# Reshaping a nanobody against a VapC ribonuclease

The target was a PIN domain ribonuclease of the VapC toxin family. Its binding site joined the first residue of the chain, a nearby loop and a stretch near the C terminus.

Target sequence: MRLFIDTTAFVALEDEDDKEHKAALDYREKIRQGKTPFRALYTSNYILDEVFTLLRLKLSHRATLAFEENIKRSKILRILRVTPEIENVAWNIFKKYSDKDFSFTDCTSFALMEQEAISTAFTFDKHFQQYGFQTVP

Starting nanobody: QVQLVESGGGLVQPGGSLRLSCVDSRSIASVKIANWYRQAPGKERELVAALDPDGEANYADSVKGRFTISRDNAKNTVYLQMRDLKPEDTAVYYCNLWRGKGPGNDPWGQGTQVTVSS

This is the structural model for those sequences.
């Protein structure tokens, strides 16, 4: 089973002061212990850009480098590339849902998840559920 | 309008078997991922079985080898065959069908209660 990891989950895992920190750690441990069907983890280069920016601002340069090293070493996390084709699909989603608070990055995640048949996101952001995905924890 | 109904739950002894059904009034031919969740009292709803677009089944380790997810498009039905049931399997079971296009989620159904007790 495939799981998409969003910005809010990464930040919650890395920032001990994040209000979702415990929930994020507990769910990561469930995945590691095989208590979920999720075996393949996905994110995108747009998500990682947001995470690097937030960690640099909220924590430190050192914490951001440590995070990148962990991502680089991961054997189960795949980084999906937001291509020009995905950007075009995401832009069409962004234009269509003017009544939602979807960021463009959210729309790129939605486009990638649709393309890769990923129905569930590890996120604390309501937008994924609003668009039609399941969310964990 | 609720368009899917779970059924087949009941009271069984440890080691028993049940087959759950999830019937959708719409065609399930377009369903890309079929899921079974469960929710025990006081706990979060958890995914226990999923059927991928390629027909590959995925399970939480706690049910692997005991539960089998399957689908029958002609009957618009998704099944969860449960064998060797344990008290820990006691929960309300829900199905969820993902068709791969947003936005909007179908509402959760009422679910079907499975109770495993001696």
């Amino acid at each position: 089973m495939r799981l998409f990891i969003d910005t809010t989950a990464f930040v919650a895992l890395e920032d001990e002061d994040d209000k979702e920190h415990k929930a994020a750690l507990d769910y990561r441990e469930k995945i590691r212990q095989g208590k979920t069907p999720f075996r393949a983890l996905y994110t995108s280069n747009y998500i990682l850009d947001e995470v690097f920016t937030l960690l640099r601002l909220k924590l430190s340069h050192r914490a951001t480098l440590a995070f990148e090293e962990n991502i680089k070493r991961s054997k189960i996390l795949r980084i999906l590339r937001v291509t020009p084709e995905i950007e075009n699909v995401a832009w069409n989603i962004f234009k269509k849902y003017s009544d939602k608070d979807f960021s463009f990055t959210d729309c790129t995640s939605f486009a990638l998840m649709e393309q890769e048949a990923i129905s569930t996101a590890f996120t604390f952001d309501k937008h994924f559920q609003q668009y039609g995905f399941q969310t964990v924890p | 309008q609720v368009q899917l109904v779970e059924s087949g739950g009941g009271l069984v002894q440890p080691g028993g078997s049940l087959r759950l059904s999830c019937v959708d009034s719409r065609s399930i031919a377009s369903v890309k991922i079929a899921n079974w969740y469960r929710q025990a009292p006081g706990k979060e709803r958890e995914l226990v079985a999923a059927l991928d677009p390629d027909g590959e089944a995925n399970y939480a380790d706690s049910v692997k080898g005991r539960f089998t997810i399957s689908r029958d498009n002609a009957k618009n039905t998704v099944y969860l065959q449960m064998r060797d049931l344990k008290p820990e399997d006691t929960a309300v079971y829900y199905c969820n069908l993902w068709r791969g296009k947003g936005p909007g989620n179908d509402p959760w159904g009422q679910g079907t209660q499975v109770t495993v007790s001696s």

All structures and outcomes were computed by comparing predicted interfaces, and none was measured. Numbering runs sequentially along each chain and follows no antibody scheme.

At the start, the binder's second hypervariable loop, CDR2, and the adjoining framework met target Met1 and the loop from Gly34 to Arg39. CDR3 lay against target Tyr97 and residues between Glu114 and Phe133. Every swap below was made in the binder.

## 1. Positions 33 and 98

The first candidate changed isoleucine 33 to tryptophan and tryptophan 98 to leucine. According to the prediction, it was far worse at holding the target. In CDR1, Ile33 had rested on target Met1, while Trp98 in CDR3 had covered target Ala117, Ile118, Ser119 and Phe133. No reliable pose emerged, so either added bulk at 33 or the missing ring at 98 could have been responsible.

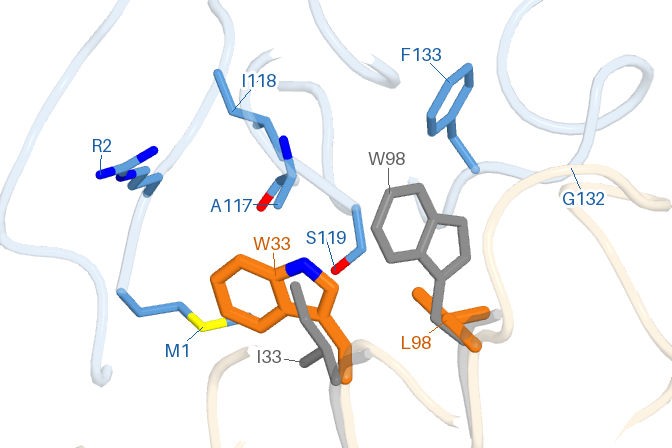
Tryptophan 98 to leucine and isoleucine 33 to tryptophan, laid onto the earlier pose near target Met1, Ile118 and Phe133, with old side chains gray, new ones orange and the target's blue. Throughout, dashed lines are the polar contacts of just the one model drawn; the discussion ignores those that don't recur across predictions.

## 2. Positions 100 and 102

Changing glycine 100 to leucine and glycine 102 to alanine greatly weakened the predicted interaction. Binder Gly100 had grazed target Glu114, and the Gly102 backbone had hydrogen-bonded to it. The model could not place this variant with confidence. Glycine permits backbone angles that other residues resist, and CDR3 may have needed that freedom.

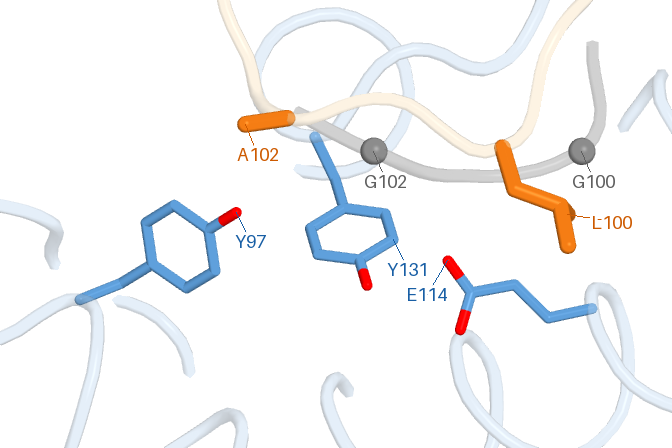
Glycine 102 to alanine and glycine 100 to leucine, with target Tyr97, Glu114 and Tyr131.

## 3. Positions 100 and 104

When glycine 100 to asparagine and glycine 104 to asparagine were introduced, the computed verdict was severe impairment. Binder Gly104 had formed a backbone-to-backbone hydrogen bond with target Tyr131. Asparagine can often stand in for glycine in turns, yet this pair yielded no dependable pose, and neither swap could be blamed individually.

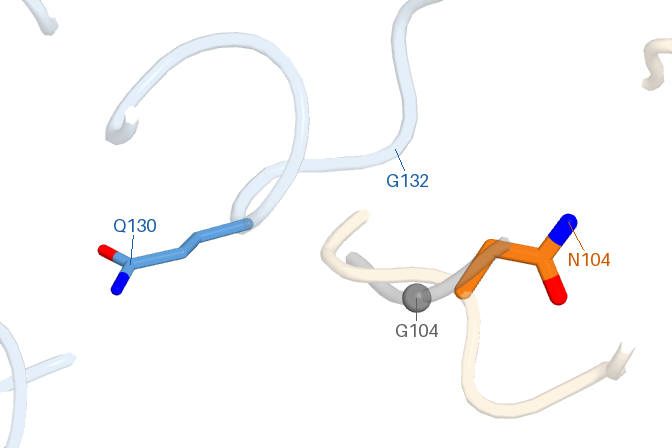
Glycine 104 to asparagine, with target Gln130 and Gly132.

## 4. Positions 98 and 105

With tryptophan 98 to tyrosine and asparagine 105 to leucine, the candidate performed worse in the model than the running best. Binder Tyr98 kept target Phe133 and hydrogen-bonded to Glu114, but left Ala117, Ile118 and Ser119. Where binder Asn105 had packed on target Gly132, leucine also reached Gln129, Phe133 and Gln134.

The pose shifted, giving binder Lys32 a salt bridge to target Glu114 but pulling binder Leu47 off target Pro37 and Phe38, and binder Ala50 off Met1. The gains apparently did not repay these losses.

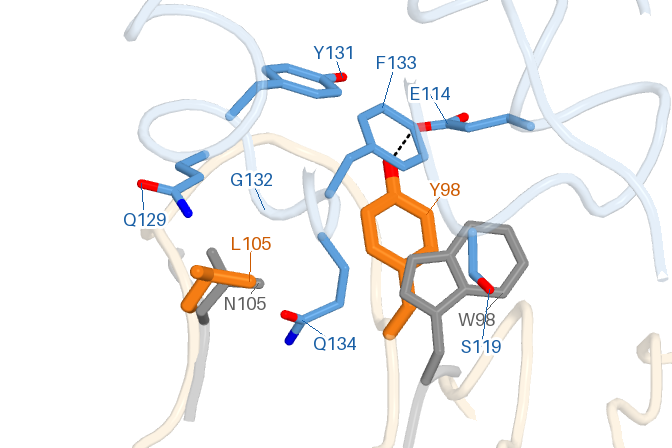
Tryptophan 98 to tyrosine and asparagine 105 to leucine, with target Glu114, Gln129, Phe133 and Gln134.

## 5. Positions 98 and 100

Tryptophan 98 to methionine came with glycine 100 to histidine, and predicted binding deteriorated sharply. No trustworthy pose remained. Methionine is hydrophobic but lacks the broad, rigid face that tryptophan had laid on the target, while histidine may have crowded the loop beside target Glu114.

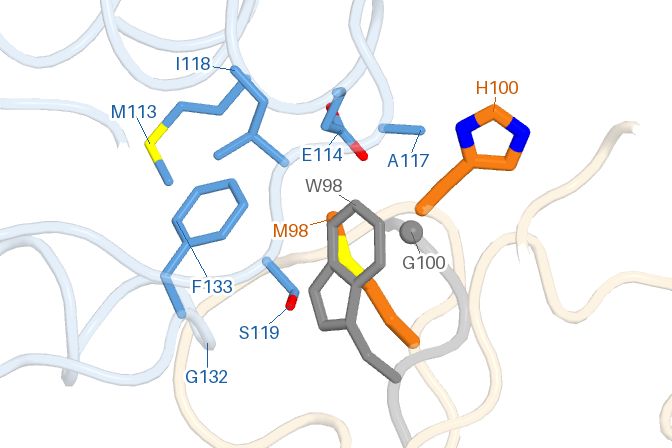
Tryptophan 98 to methionine and glycine 100 to histidine, with target Glu114, Ile118 and Phe133.

## 6. Positions 98 and 105

It seemed that tryptophan 98 to leucine, together with asparagine 105 to methionine, left expected affinity much lower. As in candidate 1, a binder carrying Leu98 could not be positioned reliably. The shared swap suggested that leucine was too small to span target Ala117 through Ser119 as well as Phe133.

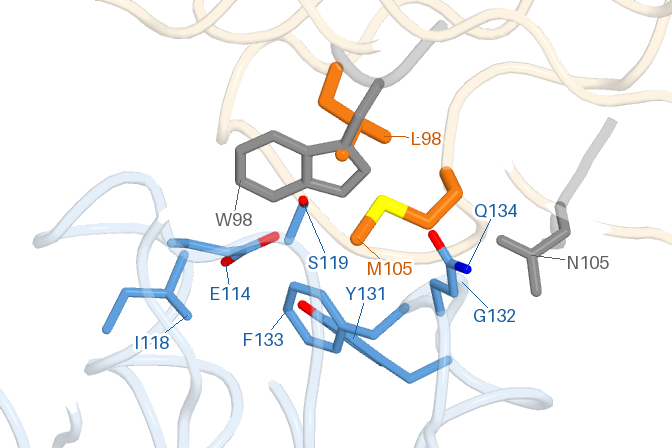
Tryptophan 98 to leucine and asparagine 105 to methionine, with target Ile118, Gly132 and Phe133.

## 7. Positions 33 and 58

According to the prediction, changing isoleucine 33 to valine and asparagine 58 to glycine made the binder better at holding the target. Binder Val33 left target Met1 for Ala117 and Ser119. In CDR2, Gly58 gave up asparagine's hydrogen bond to the Met1 backbone and only brushed the target.

Binder Trp98 gained a hydrogen bond to the backbone of target Gly132, while binder Gly102 lost its bond to Glu114. The smaller side chains may have let the nanobody settle more comfortably. Both swaps entered the running best.

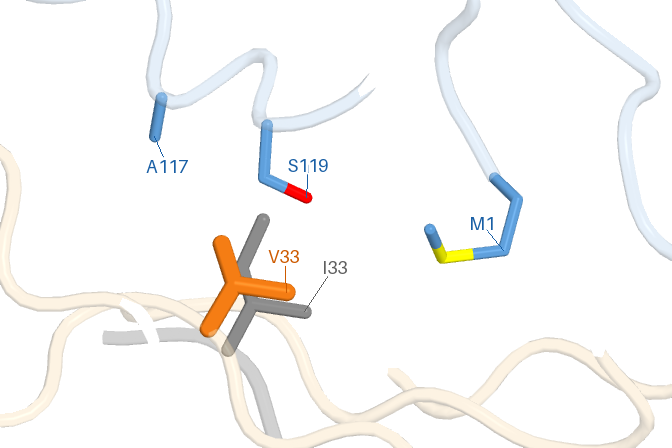
Isoleucine 33 to valine, with target Met1, Ala117 and Ser119.

## 8. Positions 50 and 98

Alanine 50 to phenylalanine, paired with tryptophan 98 to alanine, drastically weakened the modelled interaction and left the pose uncertain. Binder Ala50 had sat against target Met1, where a ring may not have fitted. Alanine at 98 could supply neither tryptophan's packing surface nor its side-chain hydrogen bond.

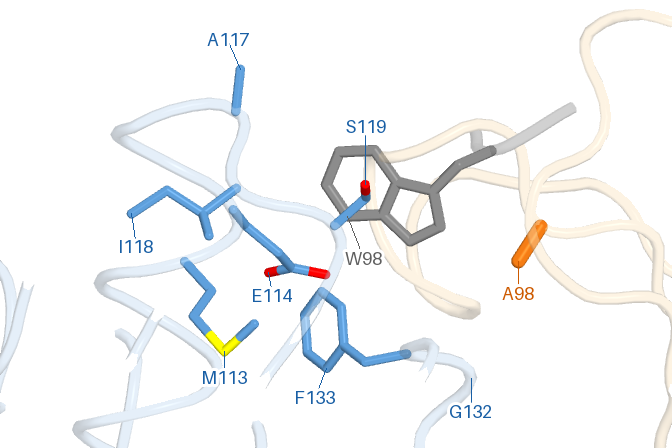
Tryptophan 98 to alanine, with target Ala117, Ile118, Gly132 and Phe133.

## 9. Positions 53 and 103

For proline 53 to serine with proline 103 to isoleucine, the computed verdict was impairment. In CDR2, Ser53 lost proline's contact with target Ala117. Binder Ile103 retained target Tyr97 and Tyr131 and added Lys100 and Phe102. Proline restrains the backbone, so looser loops or the loss at Ala117 may have outweighed the extra packing.

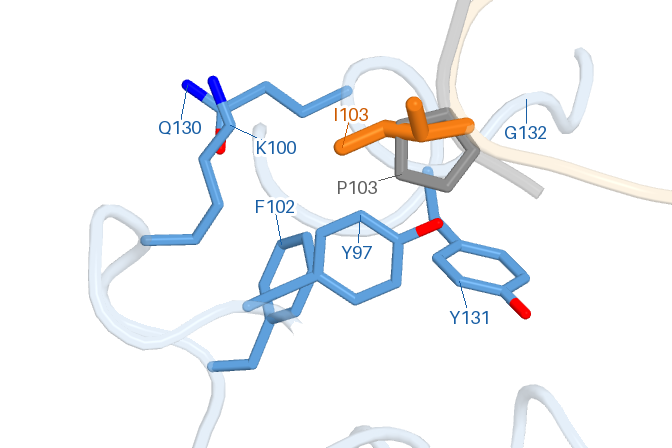
Proline 103 to isoleucine, with target Tyr97, Lys100, Phe102 and Tyr131.

## 10. Positions 103 and 104

The variant with proline 103 to leucine and glycine 104 to proline was predicted to perform worse than the running best. Binder Leu103 left target Tyr97 and only skimmed Tyr131 and Gly132. Pro104 lost glycine's light touch on target Gln130. Moving the rigid proline one place along probably reshaped the turn.

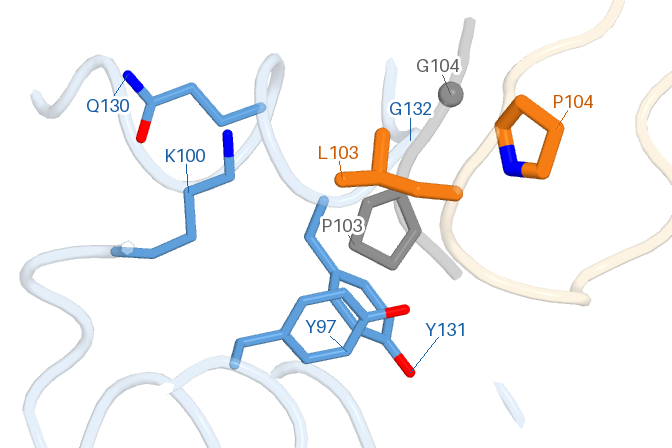
Proline 103 to leucine and glycine 104 to proline, with target Tyr97, Gln130 and Tyr131.

## 11. Positions 33 and 98

Valine 33 to tyrosine accompanied tryptophan 98 to asparagine, and modelled binding deteriorated steeply. No convincing pose was found. Both original residues had packed on target Ala117 and Ser119, but a large ring at 33 apparently could not compensate for a small polar residue at 98.

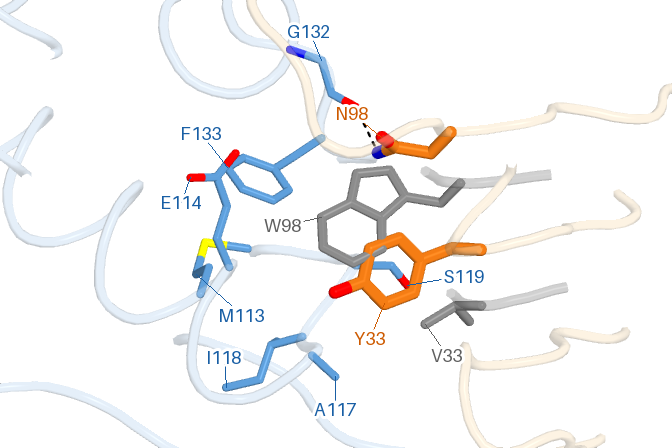
Tryptophan 98 to asparagine and valine 33 to tyrosine, with target Ala117, Ser119 and Phe133.

## 12. Positions 98 and 105

Tryptophan 98 to asparagine, now with asparagine 105 to histidine, appeared to leave predicted affinity far lower. In the running best, binder Asn105 had hydrogen-bonded to the backbone of target Gln129 and, like Trp98, had contacted Gly132. Disturbing both neighbours may explain why the model found no secure placement.

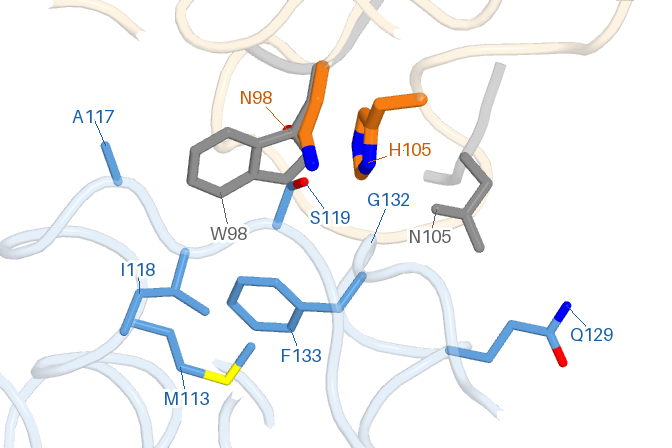
Tryptophan 98 to asparagine and asparagine 105 to histidine, laid onto the earlier pose near target Gln129, Gly132 and Phe133.

## 13. Positions 58 and 102

According to the prediction, glycine 58 to asparagine with glycine 102 to lysine made the binder much worse at holding the target. Binder Asn58 recovered its hydrogen bond to target Met1. Lys102 formed no salt bridge with target Glu114, and binder Pro103 slipped off target Tyr131. These modest changes did not fully explain so large a drop.

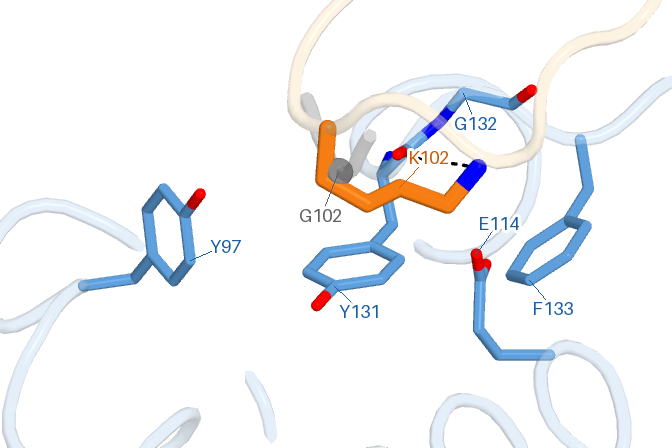
Glycine 102 to lysine, with target Glu114, Tyr131 and Gly132.

## 14. Positions 52 and 98

Aspartate 52 to glutamate, combined with tryptophan 98 to asparagine, greatly weakened the computed interaction. The longer Glu52 in CDR2 turned a faint contact with target Arg2 into a salt bridge. Binder Asn98 hydrogen-bonded to target Ala117 and Ser119 but abandoned Gly132 and Phe133.

The pose moved, and binder Val33, Leu47 and Pro53 each lost packing. New polar bonds, which must compete with water, seemed a poor exchange for buried surface.

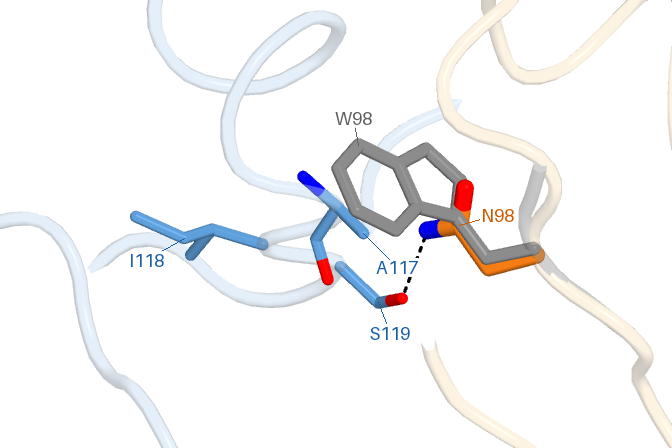
Tryptophan 98 to asparagine, with the old binder laid onto the new pose beside target Ala117, Ile118 and Ser119.

## 15. Positions 34 and 105

When alanine 34 to valine and asparagine 105 to leucine were introduced, the predicted verdict was improvement. Binder residue 34, in CDR1, made no steady target contact in either form. Leu105 traded asparagine's hydrogen bond for packing across target Gln129, Gly132, Phe133 and Gln134. Binder Gly104 regained its backbone bond to target Tyr131, although Pro103 left that residue.

Leucine's wider coverage was the likelier cause, though it was not isolated. Candidate 4 had also carried Leu105, but without Trp98. Both new swaps joined the running best.

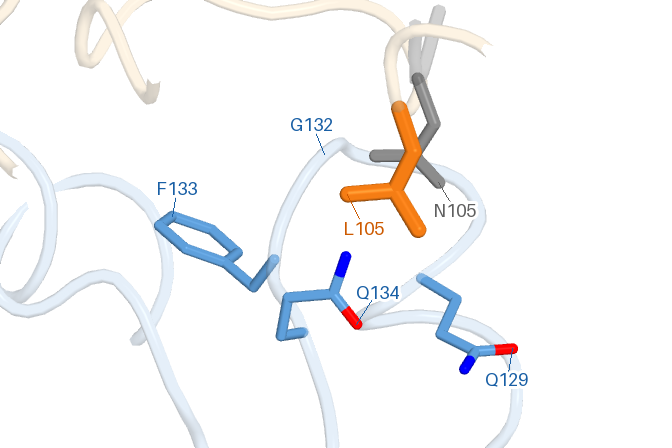
Asparagine 105 to leucine, with target Gln129, Gly132, Phe133 and Gln134.

## 16. Positions 54 and 101

With aspartate 54 to glutamate and lysine 101 to histidine, the candidate performed better in the model than the running best. In CDR2, Glu54 lost aspartate's salt bridge to target Arg2. In CDR3, His101 merely grazed target Glu114, as lysine had. The contacts did not account for the gain, but both swaps were carried forward.

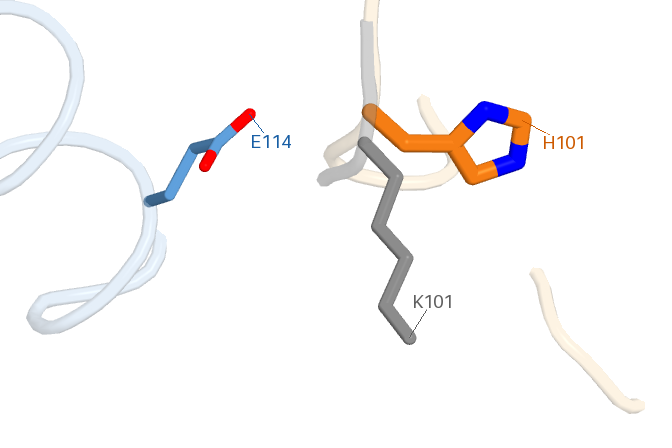
Lysine 101 to histidine, with target Glu114.

## 17. Positions 29 and 59

After alanine 29 to aspartate and tyrosine 59 to arginine, predicted binding held about steady. Binder residue 29 had no lasting target contact before or after. Residue 59 kept its hydrogen bond to target Arg39, presumably because that bond used the binder's backbone. Neither swap was retained.

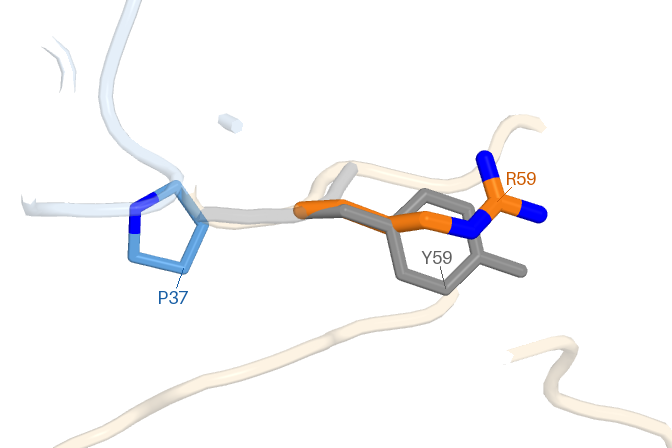
Tyrosine 59 to arginine, with target Pro37.

## The resulting design

Candidate 16 was the overall best, with a confidently modelled interface and far better predicted binding than the start. It carried the new residues Val33, Val34, Glu54, Gly58, His101 and Leu105.

Final nanobody: QVQLVESGGGLVQPGGSLRLSCVDSRSIASVKVVNWYRQAPGKERELVAALDPEGEAGYADSVKGRFTISRDNAKNTVYLQMRDLKPEDTAVYYCNLWRGHGPGLDPWGQGTQVTVSS

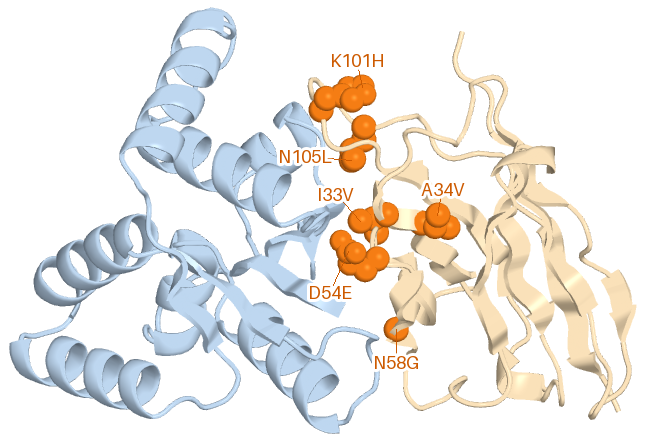
The final complex, with the target pale blue, the binder pale orange and the changed side chains as orange spheres.

## What the target asked of a binder

The predictions favored tryptophan at binder position 98, covering target Ala117 through Ser119 and Phe133 while hydrogen-bonding to Gly132. Every candidate that replaced it fared worse, although each carried a second swap. Beside it, they favored leucine at 105 and a small hydrophobic residue at 33.

On the other side, the best model kept binder Leu47 on target Pro37 and Phe38, the small Ala50 on Met1, and binder Asp61 in a salt bridge with target Arg39, with glycine at binder position 58.

Because swaps came in pairs, the cautions were provisional. The predictions favored keeping the binder's prolines at 53 and 103 and glycines at 100, 102 and 104, and avoiding large rings at 33 and 50 or new salt bridges bought at the expense of packing.